# Nanobody substitutions against a Pseudanabaena nucleic acid-binding protein

The target is a nucleic acid-binding protein from Pseudanabaena, possibly a single domain of it.

Target sequence: MSLWILDTNHIRYLQNSHPNILKRLVVANPKDVAITDITAEEQIRGWLKFMDVKSERCVWAYKGFRDTLAYLGTINILNFDENAYQIYLDLKKQLTNRVGTKDLQIAAIALSVGGIVVTSNYKDFGQVPNLPIEDWTL

Starting nanobody, numbered sequentially along the chain: QVQLQESGGGLVQPGGSLRLSCAASGSTSSINIMGWYRQAPGKQRELVAAINSGGKIYYADSVKGRFTISRDNAKNTVYLQMNSLKPEDTAVYYCTALLHYFVGFYWGQGTQVTVSS

Modelled complex:
């Protein structure tokens, strides 16, 4: 039983109807597909910048925020918990500044649960030892 | 939650046509992608066609030129016009929907399409 953890870029590609990602999702069980708290945070943060009552786009921004909350309530979101945190600290020590903080957190979550990171950023994630990686854009 | 209801399947002769419909109900306000997959007995599910809220369309190579997907966003309904049907198109056809920001499909109950003399 595989657990596929999509990175933030794959979510954006899916939202733009990327055909190869759509083909993979059609055959996947939804319980076996997840994102991380890191990606959830990025989705929410993207809306917070526009939620300003003085902006002409205020209503659109609050609608987008609400839609994002509803979306996040329907998917499997993996926590950056104590186990992932300890793995993150080990990875940071091993890799120093070679991989960005958010990517290390995603990798640490994936290692903690035995999941597969779904990403096109093999340059960074490929540096993480023993991390299974797939690219659903191919 | 989103519920999907397919209709329009049936038995048709080779070369014939059918039009499938799928209406979405429930929490539909953020549906981005609607589409169709099919599954013949003993085979993997195959994505047939998909259309997003902006009108961007995907077709499987096996159906290009013969099938046309369209969408009524106000009714949250997707249509699949299937022309020049072949015996190979025989399958259960399932409607799918995906929200703007989500990984996972809502699925319908399916409608049988049978192409036979």
């Amino acid at each position: 039983m595989s657990l596929w953890i999509l990175d933030t870029n794959h979510i954006r590609y899916l939202q733009n109807s990327h055909p190869n990602i759509l083909k993979r999702l059609v055959v996947a069980n939804p319980k076996d597909v997840a994102i991380t708290d890191i990606t959830a945070e990025e989705q929410i943060r993207g809306w917070l910048k526009f939620m300003d009552v003085k902006s002409e786009r205020c209503v659109w921004a609050y609608k987008g925020f609400r839609d994002t909350l509803a979306y996040l309530g329907t998917i499997n979101i993996l926590n950056f918990d104590e186990n992932a945190y300890q793995i993150y600290l080990d990875l940071k020590k091993q890799l120093t500044n070679r991989v960005g903080t958010k990517d290390l957190q995603i990798a640490a979550i994936a290692l903690s649960v035995g999941g597969i990171v779904v990403t096109s950023n093999y340059k960074d994630f490929g540096q993480v030892p023993n991390l299974p990686i797939e690219d659903w854009t191919l | 939650q989103v519920q999907l209801q397919e209709s329009g399947g049936g038995l048709v002769q080779p070369g014939g046509s059918l039009r499938l419909s799928c209406a979405a109900s429930g929490s539909t306000s953020s549906i981005n992608i609607m589409g169709w997959y099919r599954q013949a007995p003993g085979k993997q599910r195959e994505l047939v066609a998909a259309i997003n809220s902006g009108g961007k369309i995907y077709y499987a190579d096996s159906v290009k030129g013969r099938f046309t997907i369209s969408r009524d966003n106000a009714k949250n309904t997707v249509y699949l016009q299937m022309n020049s049907l072949k015996p190979e198109d025989t399958a259960v056809y399932y409607c799918t929907a995906l929200l703007h920001y989500f990984v996972g499909f809502y699925w319908g109950q399916g409608t049988q399409v049978t192409v036979s003399s």

All structures and binding changes here are computed predictions, not measurements.

## Serine 30 to alanine, lysine 56 to phenylalanine, tyrosine 58 to histidine, tyrosine 101 to serine

In the starting baseline, Ser30 hydrogen-bonds to target Asp67 and Lys56 to the target's Asn16 backbone. Tyr58 rests on target Pro19 and Lys23, while Tyr101 grazes target Gln15, Thr68 and Tyr71. How does this design fare?

Predicted binding is reduced, and the nanobody cannot be placed reliably. Removing two hydrogen-bonding side chains may contribute, but no single substitution can be blamed.

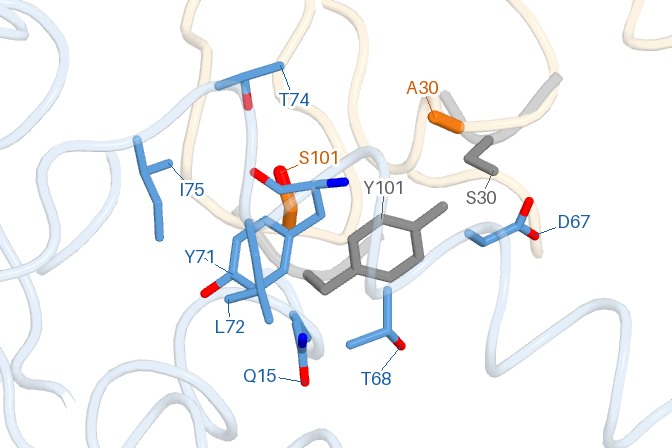
Tyrosine 101 to serine and serine 30 to alanine, overlaid on the baseline pose near target Asp67 and Tyr71, with old side chains gray, new ones orange and target residues blue. In every panel, a dashed line is a polar contact in that particular model; only those that persist from model to model count as bonds in the text.

## Phenylalanine 105 to isoleucine

Phe105, in the binder's CDR3 loop, lies against target Leu22 and Leu25. What happens without its ring?

Predicted binding is essentially unchanged, so the baseline stays. Ile105 touches target Leu25 and Val26, apparently trading one hydrophobic contact for another.

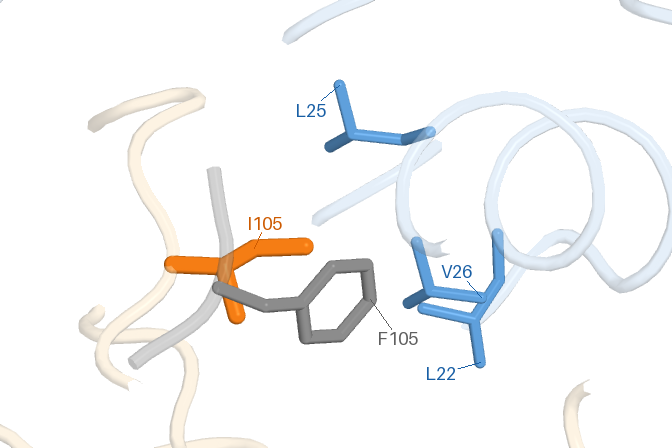
Phenylalanine 105 to isoleucine beside target Leu22, Leu25 and Val26.

## Tyrosine 58 to proline, leucine 98 to phenylalanine, tyrosine 101 to tryptophan, tyrosine 106 to asparagine

Binder Tyr58 covers target Pro19 and Lys23, and Leu98 meets target Leu14. Tyr101 skims target Gln15, Thr68 and Tyr71, and Tyr106 brushes target Thr74. What does this combination do?

It is expected to hurt, and no dependable pose emerges. Proline might distort the backbone, or the larger rings might crowd the interface.

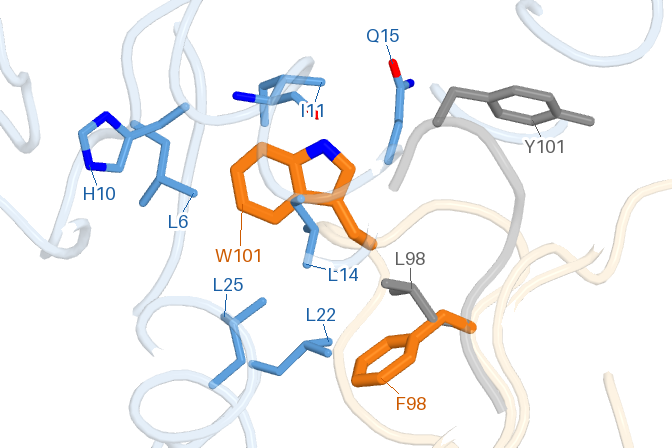
Tyrosine 101 to tryptophan and leucine 98 to phenylalanine, overlaid on the baseline pose near target Leu14 and Gln15.

## Serine 30 to valine, tyrosine 58 to arginine, leucine 98 to asparagine, tyrosine 101 to phenylalanine

Binder Ser30, Tyr58 and Leu98 contact target Asp67, Pro19 and Leu14 respectively, while Tyr101 only skims the surface. How do these replacements compare?

Predicted binding falls, with the pose uncertain. Polar asparagine may suit target Leu14 poorly, though the effects cannot be separated.

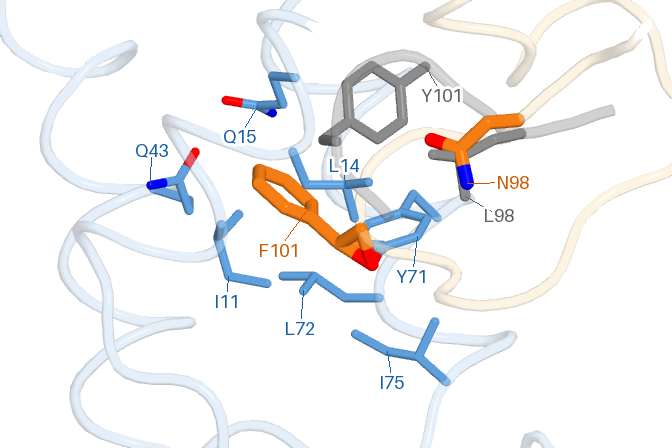
Tyrosine 101 to phenylalanine and leucine 98 to asparagine near target Leu14, Gln15 and Tyr71.

## Serine 29 to aspartate, tyrosine 101 to histidine, phenylalanine 102 to valine, tyrosine 106 to serine

Binder Phe102 leans on target Tyr71, Thr74 and Ile75. The other three make only glancing contacts, Ser29 with target Lys63 and Asp67. Does predicted binding shift?

It stays about level, and the baseline stands. Asp29 forms a salt bridge with target Lys63, and the His101 and Val102 backbones bond to target Gln15. Of the old ring's partners, Val102 keeps only Tyr71, and Ser106 makes no lasting contact. Gains and losses may cancel.

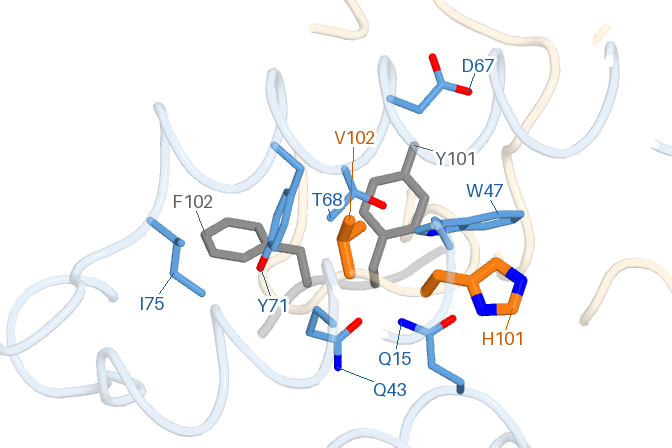
Phenylalanine 102 to valine and tyrosine 101 to histidine near target Gln15 and Tyr71.

## Phenylalanine 102 to asparagine

What follows when a small amide replaces the binder's ring against target Tyr71, Thr74 and Ile75?

Predicted binding is greatly improved, and this design becomes the baseline. Asn102 still touches target Ile75, hydrogen-bonds to target Thr74, and bonds through its backbone to target Gln15. Binder Asn32 and Leu99 also gain bonds to Gln15, although Ser30 loses its bond to target Asp67. A smaller, polar residue probably lets the loop settle around Gln15.

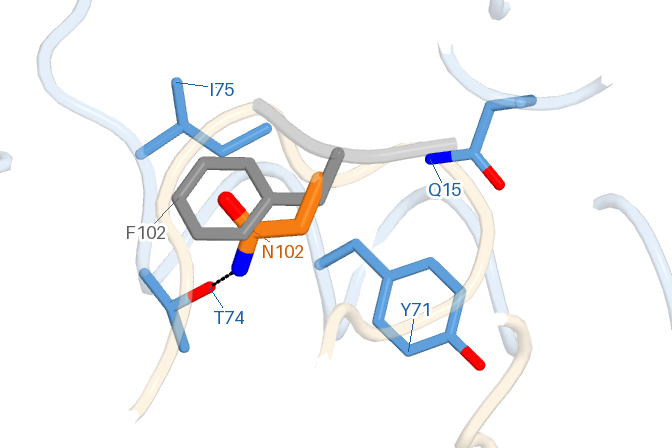
Phenylalanine 102 to asparagine among target Gln15, Tyr71, Thr74 and Ile75.

## Isoleucine 33 to leucine, leucine 99 to methionine, glycine 104 to serine, phenylalanine 105 to tyrosine

Binder Ile33 touches target Leu22, Leu99 meets target Gln15 and Tyr71, and Gly104 has no regular partner. Phe105 now nestles among target Leu14, Leu22, Leu25 and Val26. What do these substitutions yield?

They are expected to hurt badly, leaving no trustworthy pose. Burying tyrosine's hydroxyl among hydrophobic residues is one possible cause, untested on its own.

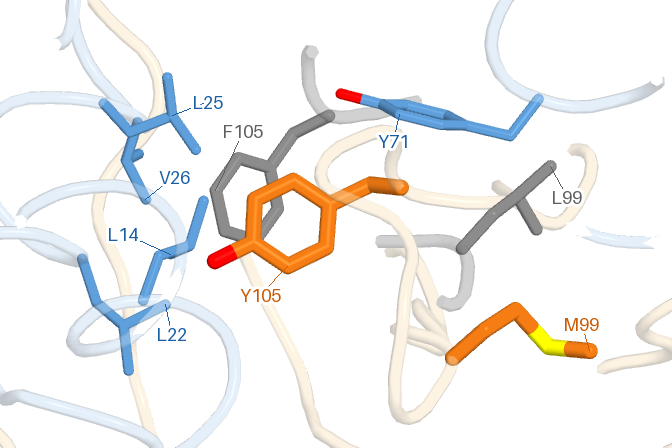
Phenylalanine 105 to tyrosine and leucine 99 to methionine near target Leu22, Leu25 and Tyr71.

## Glycine 104 to glutamate

Binder Gly104 has no consistent contact with the target. What does an acidic side chain do here?

It reduces predicted binding. Glu104 reaches target Pro30 and Tyr101 gains contacts, but framework Arg45 loses target Val27 and Ile33 loses target Leu22. The unpaired negative charge may be poorly accommodated.

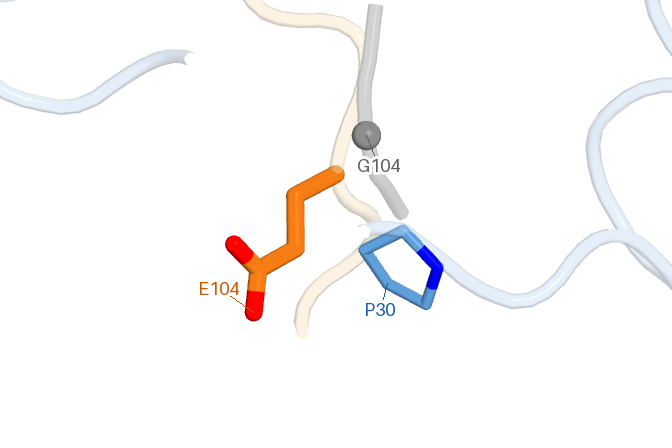
Glycine 104 to glutamate beside target Pro30.

## Serine 30 to tyrosine

Ser30, in the binder's CDR1, now hydrogen-bonds to target Tyr71. How does a bulkier hydroxyl-bearing residue compare?

The substitution is expected to hurt. Tyr30 lies against target Lys63 and Asp67 without that bond, and binder Val103 loses target Leu6. The new packing apparently fails to compensate.

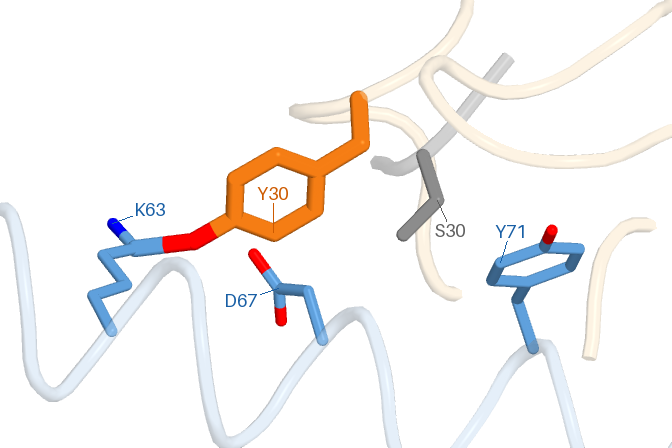
Serine 30 to tyrosine near target Lys63, Asp67 and Tyr71.

## Tyrosine 58 to leucine

Tyr58, in the binder's CDR2, spans target Pro19 and Lys23. What is the effect of an aliphatic replacement?

Predicted binding is reduced. Leu58 keeps only Pro19, and amid shifts elsewhere, binder Arg45 loses target Val27. The broad ring probably covers both proline and lysine's hydrocarbon stem better.

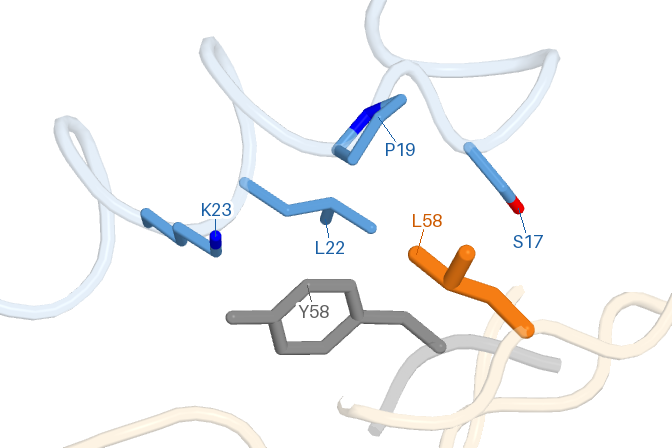
Tyrosine 58 to leucine beside target Pro19 and Lys23.

## Glycine 104 to tyrosine

Binder Gly104 still lacks a steady partner. What does an aromatic side chain do here?

It is expected to help, and this design is the new baseline. Tyr104 sits against target Pro30, Val33 and Ile75 and hydrogen-bonds to the target backbone at Pro30, Val33 and Asn76, although binder Val103 loses Val33. Unlike glutamate, tyrosine can donate a hydrogen bond to backbone carbonyls, which may explain the difference.

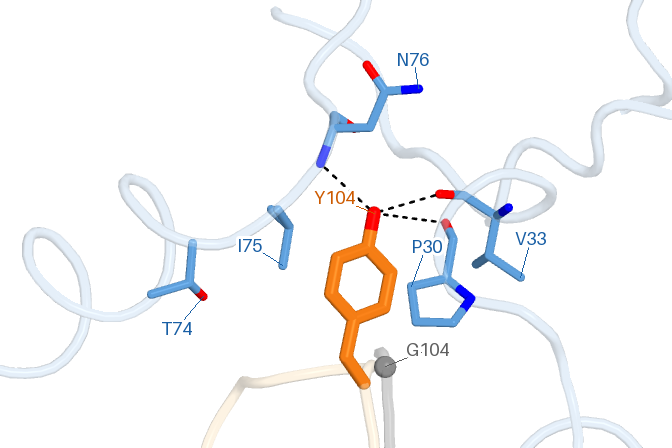
Glycine 104 to tyrosine near target Pro30, Val33, Ile75 and Asn76.

## Tyrosine 101 to isoleucine

Binder Tyr101 now rests on target Trp47, Asp67 and Tyr71, with backbone bonds to target Gln15 and Tyr71. How does a branched side chain fare?

Predicted binding drops sharply. Ile101 instead contacts target Ile11, Gln43, Tyr71 and Leu72. Its backbone bonds vanish, as does one from binder Asn32 to Gln15, suggesting that a ring helps position the loop.

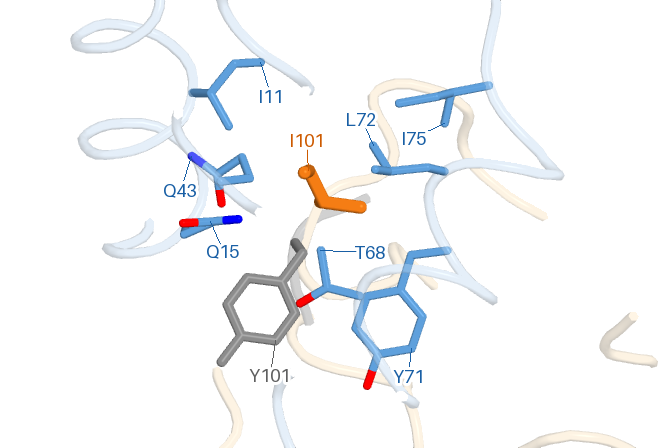
Tyrosine 101 to isoleucine near target Ile11, Gln15, Gln43 and Tyr71.

## Asparagine 32 to serine

Binder Asn32 hydrogen-bonds to both the backbone and side chain of target Gln15. What does a shorter polar residue change?

Predicted binding weakens. Ser32 keeps only the side-chain bond, and binder Trp107 loses target Val27. Serine is probably too short to bridge both sites.

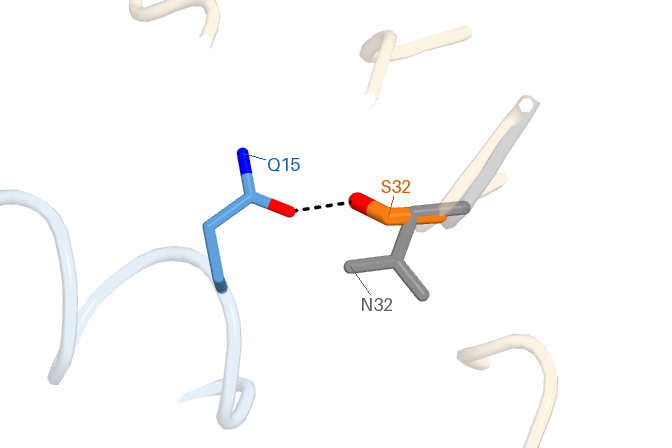
Asparagine 32 to serine beside target Gln15.

## Asparagine 102 to methionine

Binder Asn102 touches target Tyr71 and bonds to target Thr74 and, through its backbone, Gln15. What happens with a longer, nonpolar residue?

It is expected to hurt severely. Met102 retains the Gln15 and Tyr71 contacts but loses the Thr74 bond. Given phenylalanine's earlier showing, hydrophobic bulk seems unwelcome here.

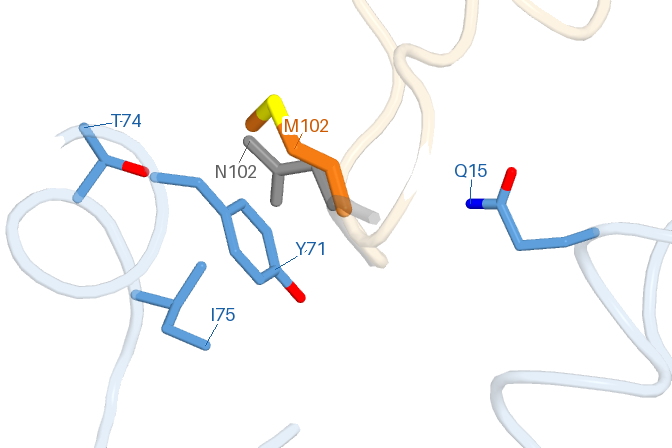
Asparagine 102 to methionine near target Gln15, Tyr71 and Thr74.

## Leucine 99 to proline, histidine 100 to lysine, asparagine 102 to serine, tyrosine 104 to arginine

The binder's Leu99 and Asn102 backbones bond to target Gln15, and Asn102 also meets target Tyr71 and Thr74. His100 grazes Gln15 and Tyr71, while Tyr104 engages target Pro30, Val33, Ile75 and Asn76. Where does this combination land?

Predicted binding is improved, and all four substitutions are kept. Pro99 and Ser102 preserve the Gln15 bonds, and Lys100 remains peripheral. Ser102 lacks the Thr74 bond, which therefore seems dispensable. Arg104 touches target Pro30 and bonds to the Thr74 backbone, while binder Val103 gains target Ile75. Proline may stiffen the loop, but the contacts do not clearly explain the gain or single out one substitution.

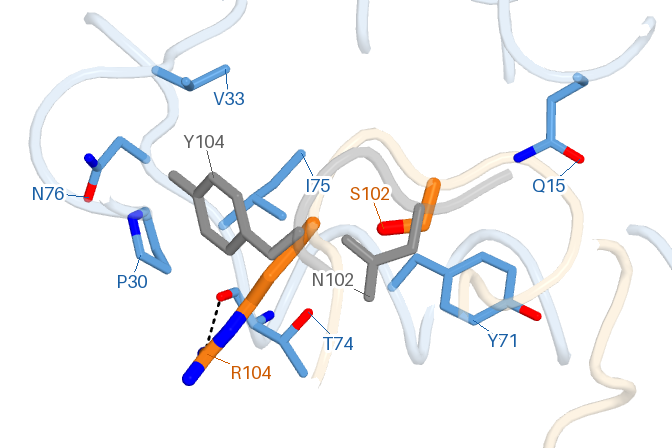
Tyrosine 104 to arginine and asparagine 102 to serine near target Gln15, Pro30, Tyr71 and Thr74.

## What the target favors

That design, carrying Pro99, Lys100, Ser102 and Arg104, is the best overall. It has a confidently modelled interface and far better predicted binding than the start.

Final sequence: QVQLQESGGGLVQPGGSLRLSCAASGSTSSINIMGWYRQAPGKQRELVAAINSGGKIYYADSVKGRFTISRDNAKNTVYLQMNSLKPEDTAVYYCTALPKYSVRFYWGQGTQVTVSS

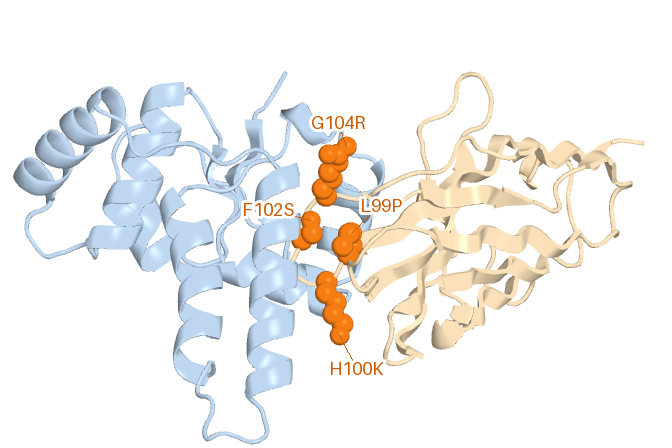
The final complex, with the target pale blue, the binder pale orange and side chains that differ from the start as orange spheres.

The predictions favor surrounding target Gln15 with hydrogen bonds from binder Asn32 and the backbone at 99, 101 and 102. They prefer a ring at binder position 101, a small polar residue at 102, and a side chain at 104 that can donate hydrogen bonds to the target backbone, such as tyrosine or arginine.

Hydrophobic contacts carry much of the rest. Binder Leu98, Val103 and Phe105 cover the patch around target Leu14, with isoleucine tolerated at 105 in the starting design. Tyr58 spans target Pro19 and Lys23, while framework Tyr37, Arg45, Leu47 and Trp107 line the stretch from target Leu22 to Ala28.

The predictions argue most strongly against large hydrophobic residues at binder position 102 and isoleucine at 101. They also disfavor glutamate at 104, tyrosine at 30, and shorter replacements for Asn32 and Tyr58.